The binder covered a largely hydrophobic surface of CheW, a bacterial chemotaxis coupling protein, here from Comamonadaceae. Strands bearing valine, isoleucine, tyrosine and methionine formed part of this surface, and loops supplied most of the rest, mixing nonpolar side chains with polar and charged ones. All structures and binding effects described here were computed; none was measured.

Target sequence: MNNTGSASPTPSTTPPREYLSFQLGSVEYGIDILKVQEIRGFETSTRMFNAPPYVLGVLNMRGVIVPILDMRLKFEMAEVAYNSQTVTIVLNVANRVVGMVVDAVQDVVAIQAADVKPAPDFNGAVNTQHIIGIATVEQTEQQRMLVLLDIEKLMSSADMGLVADANV

Starting minibinder, 80 residues: MSLSKKEMIIMAFIALDKTADKIVKLIINGKLSDEDIEELYRLFKRIYDGKYGAEDKEESKDELKKLVEKILEEVEKENQ

In silico complex, binder last:
């Protein structure tokens, strides 16, 4: 009976992480909810000169100037629409506040680390440091596949152009 | 726990070719033939397998791009 009263931790004692699910193109992604400051409907932003095309501009959010990135443009997706489902996810990452525009936000899901199929090491052929893995979430009568992103690593990469703020 | 062939292909496309959203949609919706899945998987294995040199990996990326274009054209014709 010691296993029911055991204080010995097992790999399963790690609490599940909660992820905000959102849609980018045909794929549902998840990011750590603790990195999400707020969720807003899409708003036209003030354009910035000399920014990468995926940097739409800035918004003033209660006195804070927040750069707004369109992830459909960053991922070079063929179809980019701005409609009533388009959402800006406001993130607190890389010691800054950043807005991330996505096709839609779904919900918050809890995922056990053991249920995550880790991203394979592609031997440096591609950069996958920002991809945690895939989780299959069963909800009601459907399975949902989420690609889990390490949003801190994604937003901290030099490819995003956010590292020094000098370029945004 | 292990990735299926479809899951591996999806993650590889997300990491390698961000313009592949149409093919990823077809995979998720079960619209690709088993033969197309196997061929995509074979090409991704060549790209990521440590047995192959850099030139072979680049040739496999070119073959992959052509295969994706062919599949998309065939599916678009079927949906017309």
């Amino acid at each position: 009976m010691n296993n029911t009263g055991s204080a010995s931790p097992t790999p399963s004692t790690t609490p599940p992480r909660e992820y905000l699910s959102f849609q980018l193109g045909s794929v549902e992604y998840g990011i750590d909810i603790l990195k999400v400051q707020e969720i807003r409907g899409f708003e036209t932003s003030t354009r910035m000169f000399n920014a990468p095309p995926y940097v739409l501009g800035v918004l003033n959010m209660r006195g804070v100037i927040v750069p707004i990135l369109d992830m459909r443009l960053k991922f070079e997706m063929a179809e980019v629409a701005y409609n009533s489902q388009t959402v800006t996810i406001v993130l607190n990452v890389a010691n800054r506040v950043v807005g991330m525009v996505v096709d839609a936000v779904q919900d918050v899901v809890a995922i056990q680390a053991a249920d995550v199929k880790p991203a394979p090491d592609f031997n440096g052929a591609v950069n996958t440091q920002h991809i945690i893995g895939i989780a299959t979430v069963e909800q009601t009568e459907q399975q949902r596949m989420l690609v889990l992103l390490d949003i801190e690593k994604l937003m901290s990469s030099a490819d995003m152009g956010l590292v020094a703020d000098a370029n945004v | 726990m292990s990735l299926s062939k479809k899951e591996m292909i999806i993650m590889a496309f997300i990491a390698l070719d961000k313009t592949a959203d149409k093919i990823v949609k077809l995979i998720i919706n079960g619209k690709l033939s088993d033969e197309d899945i196997e061929e995509l998987y074979r090409l991704f294995k060549r790209i990521y397998d440590g047995k192959y040199g850099a030139e072979d990996k680049e040739e496999s990326k070119d073959e992959l791009k052509k295969l994706v274009e062919k599949i998309l054209e065939e599916v678009e014709k079927e949906n017309q």

At the start, the binder's first helix lay against the target loop running from Lys117 to Phe122 and against strand residues Ile134 and Met145. Its second helix reached target Ser26 and Phe75, and its third met target Phe122, Asn123 and Ala125. Each step mutated the baseline, meaning the best design up to that point, and was compared with it.

## Step 1: M11I

M11I, in the binder's first helix, ranked higher than the start. Methionine had rested against target Ala119, Pro120, Gly133 and Ile134. Isoleucine kept Ala119 and Ile134 and exchanged the others for Phe122 and Ile131, while binder Leu3 gained contact with target Ile134. A shorter, branched side chain probably fitted this nonpolar patch better than flexible methionine. The variant became the baseline.

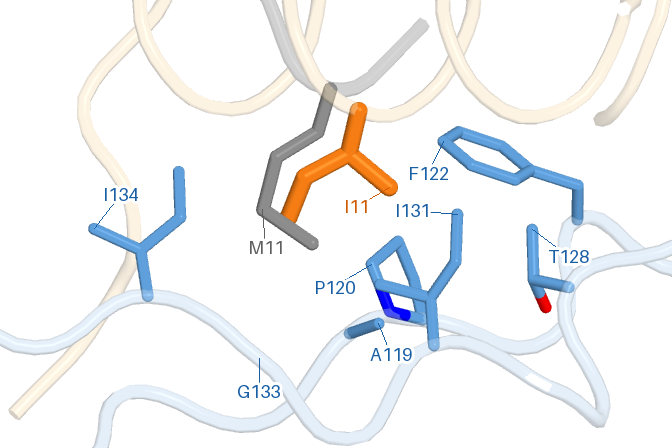
M11I near target Ala119, Phe122, Ile131 and Ile134, with the old side chain gray, the new one orange and target residues blue. Each close-up shows one of several predicted models, with close polar atoms joined by dashes; the text goes by what most predictions agree on, which may be fewer bonds.

## Step 2: D17G and K25A

With D17G in the loop after the first helix and K25A in the second helix, the modelled interaction got stronger. Binder residue 17 only grazed target Phe75 before and after, and Ala25 gave up most of the lysine's contact with target Ser26. Binder Asp21 shifted its hydrogen bonding from target Ser26 to the backbone of Ala78, and binder Ile28 gained target Val27. The benefit may have come from this resettling, though neither mutation could be credited alone. Both were carried forward.

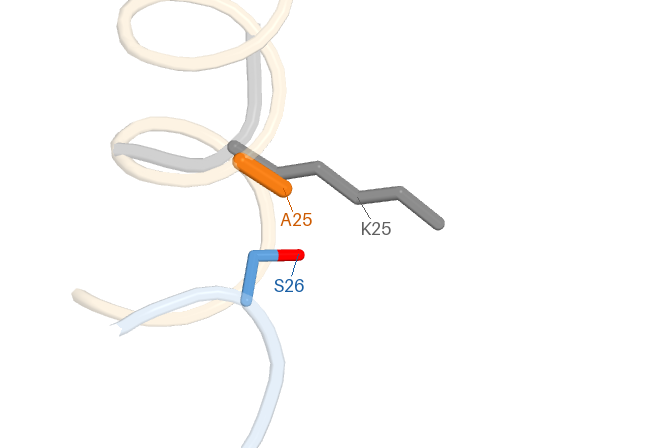
K25A beside target Ser26.

## Step 3: Y48I

Y48I, in the third helix, made a poorer predicted binder and was dropped. Isoleucine still touched target Phe122, but the hydrogen bond from this position's backbone to target Asn123 disappeared, as did the bond from binder Asp21 to target Ala78. Isoleucine branches close to the main chain, which may have disturbed the local geometry.

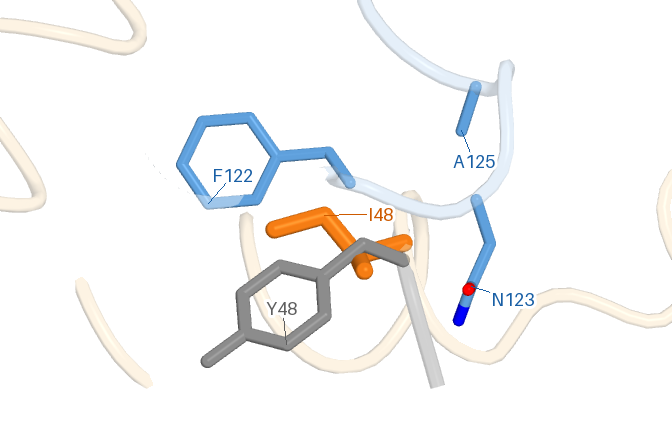
Y48I with target Phe122, Asn123 and Ala125.

## Step 4: E7G

E7G, in the first helix, ranked far lower than the baseline. Glutamate had formed a salt bridge with target Lys117 and leaned on target Ile134. Glycine offered no charge and hardly reached Ile134. Losing the ion pair was a likely cause, although glycine also tends to destabilize helices. Binder Glu7 stayed.

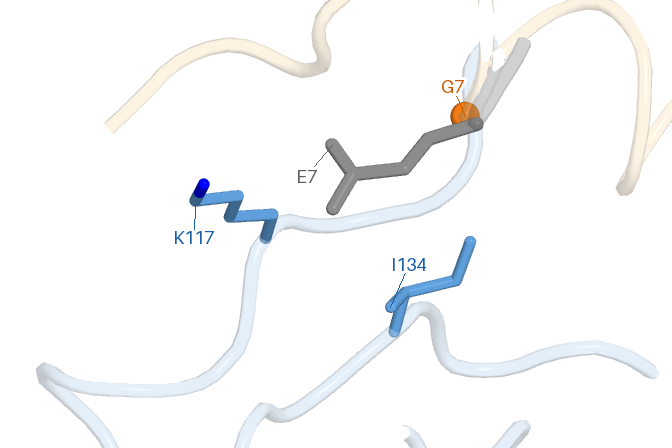
E7G with target Lys117 and Ile134.

## Step 5: L3I

The modelled interaction weakened with L3I, in the binder's N-terminal loop. Leucine had spanned target Lys117, Pro120 and Ile134, whereas isoleucine held only Pro120. Since these side chains are isomers of similar hydrophobicity, the result pointed to shape: moving the branch toward the backbone apparently cost useful reach. Leucine was retained.

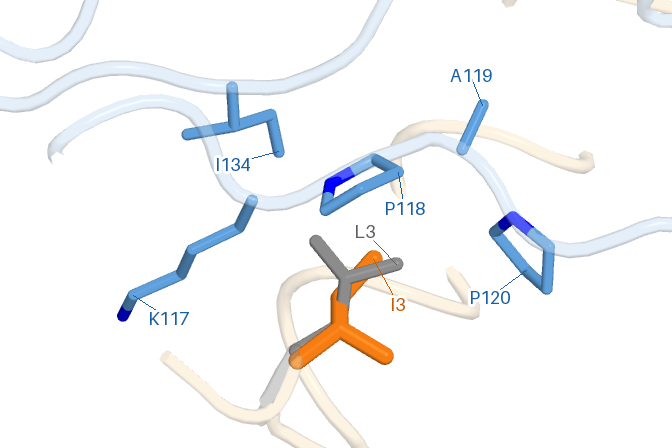
L3I near target Lys117, Pro120 and Ile134.

## Step 6: K57R

K57R, in the fourth helix, ranked about level with the baseline and was not adopted. Lysine had touched target Ala125, while arginine, though also positive, found no consistent partner on the target. That peripheral contact seemed to contribute little.

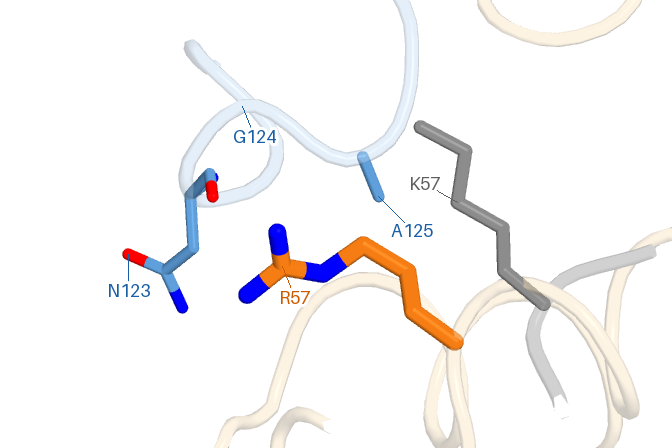
K57R near target Asn123, Gly124 and Ala125.

## Step 7: L3Y

Placing tyrosine in the N-terminal loop, L3Y, gave a poorer predicted binder. Tyrosine kept leucine's partners, added target Pro118, and hydrogen-bonded to the target backbone at Lys117, Pro118 and Ile134. However, binder Ile11 lost target Ala119 and Pro120 while picking up Val147. The larger ring may have made its own contacts at the expense of the first helix's fit. The baseline stood.

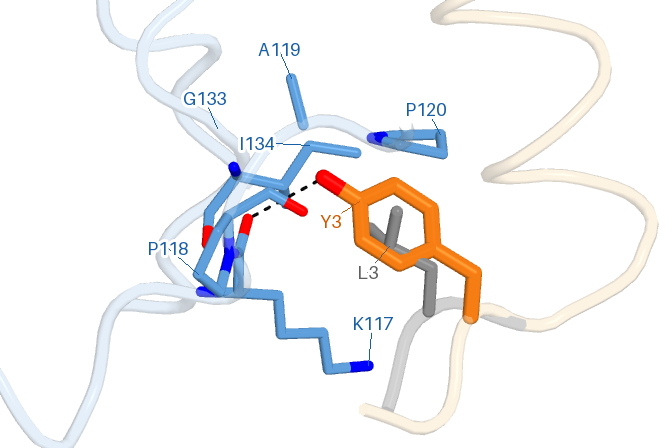
L3Y with target Lys117, Pro118, Pro120 and Ile134.

## Step 8: Y48S

Y48S left the modelled interaction about as strong as before and was not carried forward. Despite its small size, serine in the third helix preserved both the contact with target Phe122 and the backbone hydrogen bond to target Asn123. Read alongside Y48I, this suggested that the aromatic ring was dispensable and that a backbone placed to make the bond mattered more.

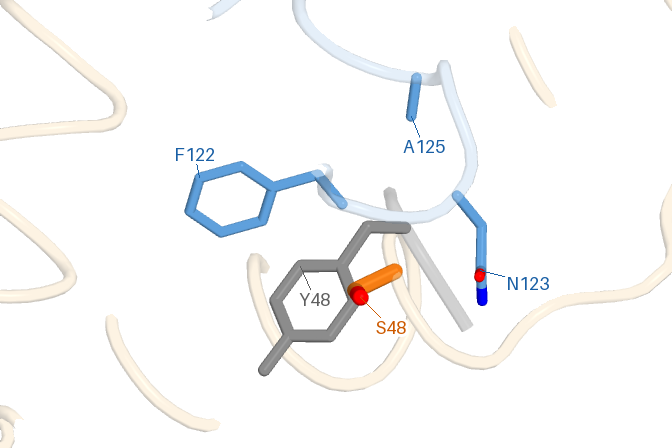
Y48S with target Phe122, Asn123 and Ala125.

## Step 9: I11M

I11M restored the starting residue in the first helix and ranked far lower. Methionine covered the same target residues as the baseline's isoleucine, plus Gly133, so local contacts did not explain the drop. Elsewhere, binder Leu3 lost target Ile134, binder Ile28 lost target Val27, and binder Asp21 traded its hydrogen bond to target Ala78 for one to Ser26. Methionine plausibly changed how the whole binder sat. Isoleucine remained.

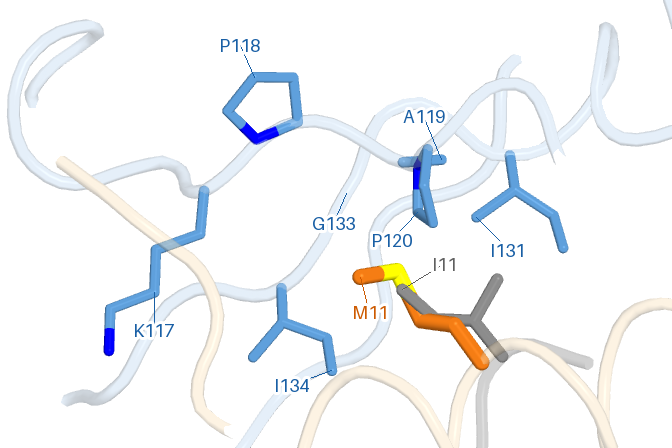
I11M among target Ala119, Pro120, Ile131, Gly133 and Ile134.

## Step 10: V24Y and G50P

Together, V24Y in the second helix and G50P in the loop after the third weakened the modelled interaction. Valine had scarcely reached target Val27, while tyrosine lay against target Ser26, Val27 and Met145. Binder residue 50 stayed at the fringe of target Asn123. Meanwhile, binder Leu3, Ile14 and Asp21 lost interactions with target Ile134, Val27 and Ala78, respectively. Either tyrosine's bulk or proline's rigidity could have been responsible, and neither was kept.

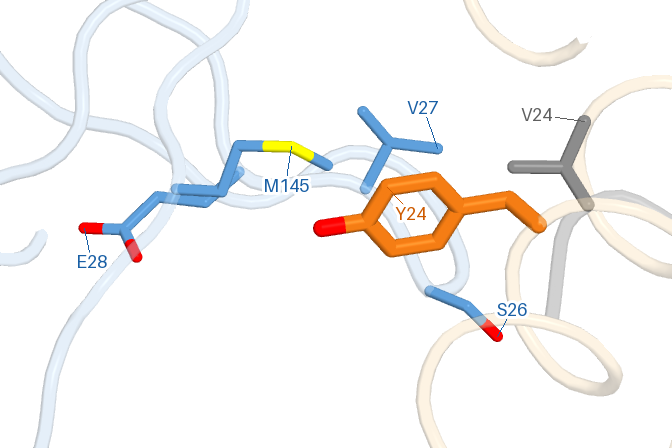
V24Y with target Ser26, Val27, Glu28 and Met145.

## Step 11: A15G

A15G, in the loop after the first helix, produced a better predicted binder. Alanine's contact with target Val126 vanished, as did that of binder Leu16, and glycine merely brushed target Phe75. In exchange, binder Lys18 formed a backbone-to-backbone hydrogen bond with target Glu76 and settled against Ala78. Glycine permits backbone angles that are unfavorable for alanine, which may have let the loop present the second helix differently. This became the baseline.

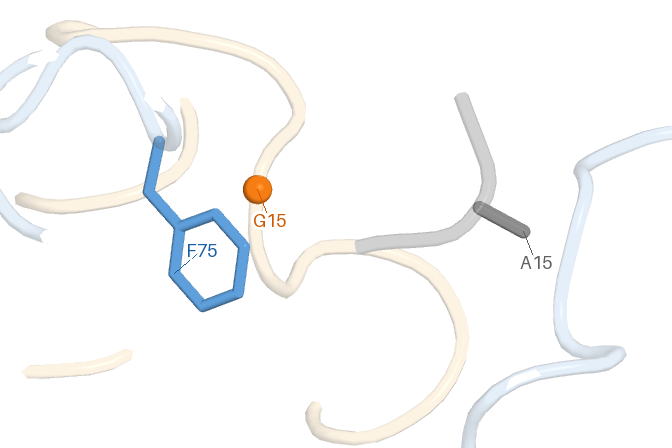
A15G near target Phe75, with the old binder laid onto the new pose.

## Step 12: M1N and M8Y

The ranking hardly moved with M1N at the N-terminus and M8Y in the first helix. Binder Asn1 still met target Lys117, and binder Tyr8 covered target Pro120 and Phe122 as methionine had. The backbones of binder Ala12 and Ile14 gained hydrogen bonds to target Asn127, but binder Phe44 left target Phe122 and Val126. Gains and losses may have cancelled, and the baseline was unchanged.

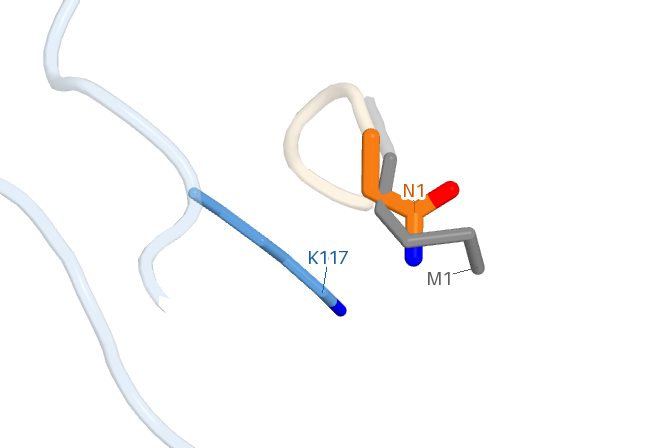
M1N beside target Lys117.

## Step 13: M1Q

M1Q gave an equally good predicted binder, or nearly so, and was not adopted. Methionine had lain against target Lys117, which glutamine only skimmed. Chain ends are often mobile, so this contact was probably worth little.

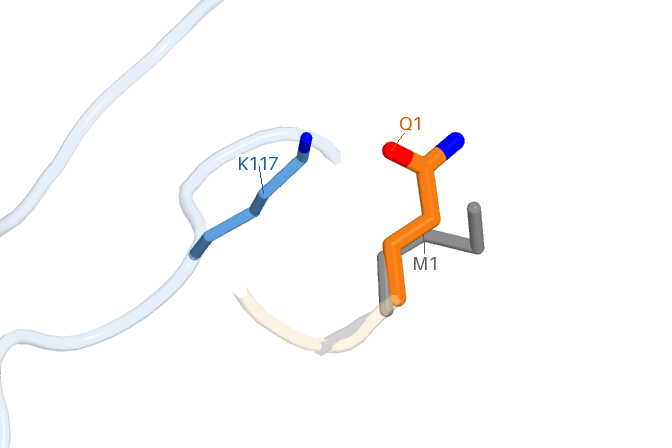
M1Q beside target Lys117.

## Step 14: M1E

With M1E, the modelled interaction stayed about the same. Glutamate could in principle pair with target Lys117, but it made less contact than methionine and formed no salt bridge. An opposite charge nearby was apparently not enough without suitable geometry. Binder Met1 stayed.

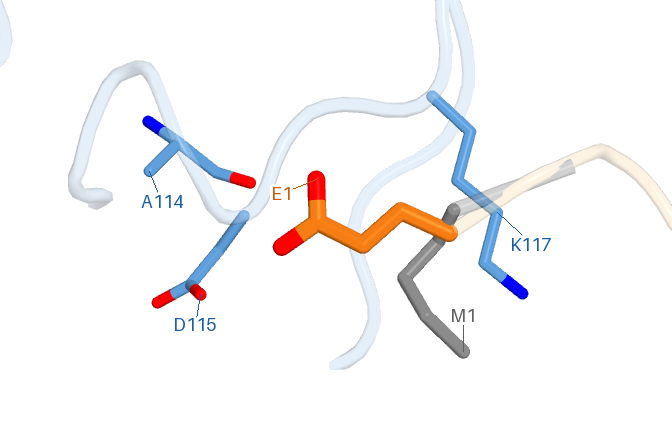
M1E near target Ala114, Asp115 and Lys117.

## Step 15: N29S

N29S, in the second helix, ranked alongside the baseline and did not replace it. Asparagine had been marginally in touch with target Ser26, and the shorter serine had no lasting contact. There seemed to be little to lose at this edge of the interface.

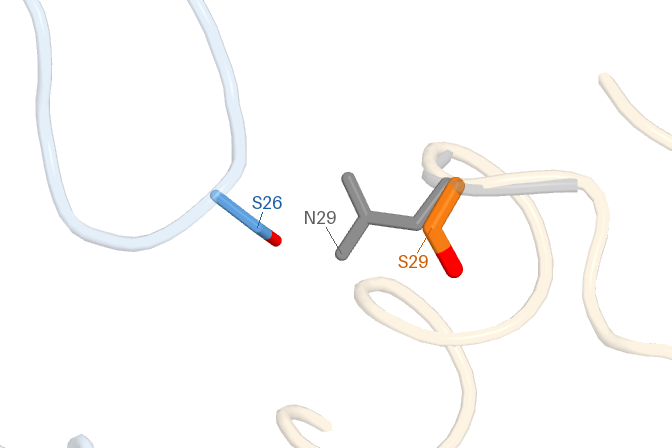
N29S near target Ser26.

## Step 16: M8L and I11M

The first-helix pair M8L and I11M ranked lower and was discarded. Binder Leu8 kept target Phe122 but lost Pro120. Binder Met11 exchanged target Phe122 and Thr128 for Pro120 and Gly133, and binder Leu3 again lost target Ile134. This agreed with the earlier comparisons of methionine and isoleucine, although the separate effect of M8L remained unknown.

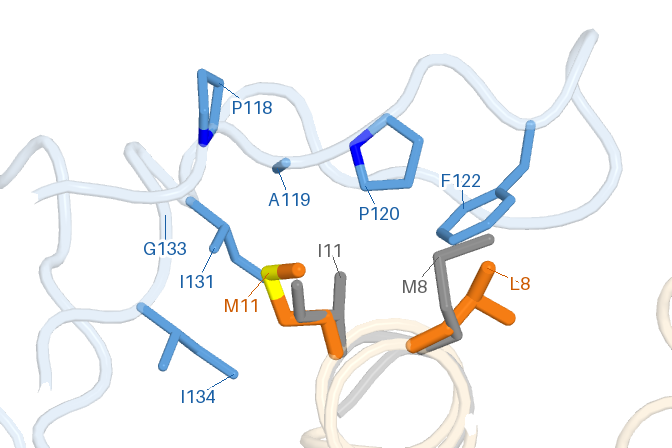
I11M and M8L with target Ala119, Pro120, Phe122, Ile131 and Ile134.

## Step 17: L3F

L3F, in the N-terminal loop, made the modelled interaction much weaker. Phenylalanine retained target Lys117, Pro120 and Ile134 and added Pro118, but binder Ile11 lost target Thr128, and binder Ile14 exchanged target Tyr29 for Ile131. As with tyrosine, a ring here may have displaced the first helix, though the contacts did not account for so large a penalty. Leucine was kept.

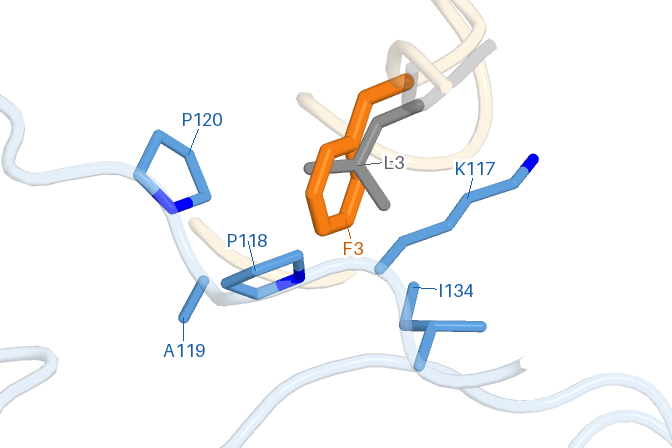
L3F with target Lys117, Pro118, Pro120 and Ile134.

## Step 18: E7S and M8R

Combining E7S and M8R in the first helix yielded a far poorer predicted binder. The variant could not be placed reliably on the target, so its contacts were unknown. Serine removed the charge that had paired with target Lys117, and arginine put a positive charge where methionine had covered nonpolar target Pro120 and Phe122. Either could have hurt, and neither was carried forward.

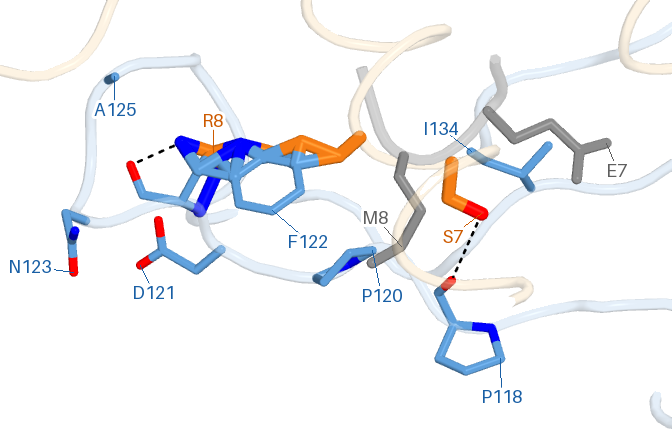
E7S and M8R with target Pro120, Phe122 and Ile134.

## The final design

The best design was the baseline from step 11, carrying M11I, A15G, D17G and K25A. It ranked far higher than the start, and its interface was predicted with confidence.

Final sequence: MSLSKKEMIIIAFIGLGKTADKIVALIINGKLSDEDIEELYRLFKRIYDGKYGAEDKEESKDELKKLVEKILEEVEKENQ

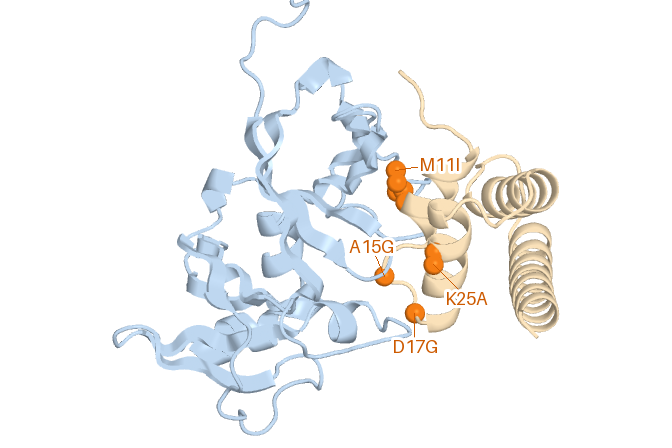
The whole final complex, with the target pale blue, the binder pale orange and the side chains that differ from the start as orange spheres.

## What the predictions favored

The predictions favored a close fit of binder positions 3, 7 and 11 around target Ile134 and the neighboring loop. Position 3 did best with leucine, spanning target Lys117, Pro120 and Ile134. Position 7 favored glutamate, paired with target Lys117, and position 11 favored compact, branched isoleucine. Binder Met8, Ala12 and Phe44 added nonpolar cover for target Phe122, and binder Ile10, Ile14 and Ile28 met the target's strands, though none of these was varied alone.

Farther along the binder, the predictions preferred glycine at position 15, and Gly17 with Ala25 as a pair. Position 48 accepted tyrosine or serine, both of which preserved the backbone hydrogen bond to target Asn123. Binder positions 1, 29 and 57 were indifferent to the mutations tried.

The choices to avoid, by these predictions, were an aromatic ring or isoleucine at binder position 3, loss of the glutamate at 7, methionine at 11 and isoleucine at 48. On this surface, side chains that let their neighbors stay seated appeared to serve better than larger ones that simply touched more of the target.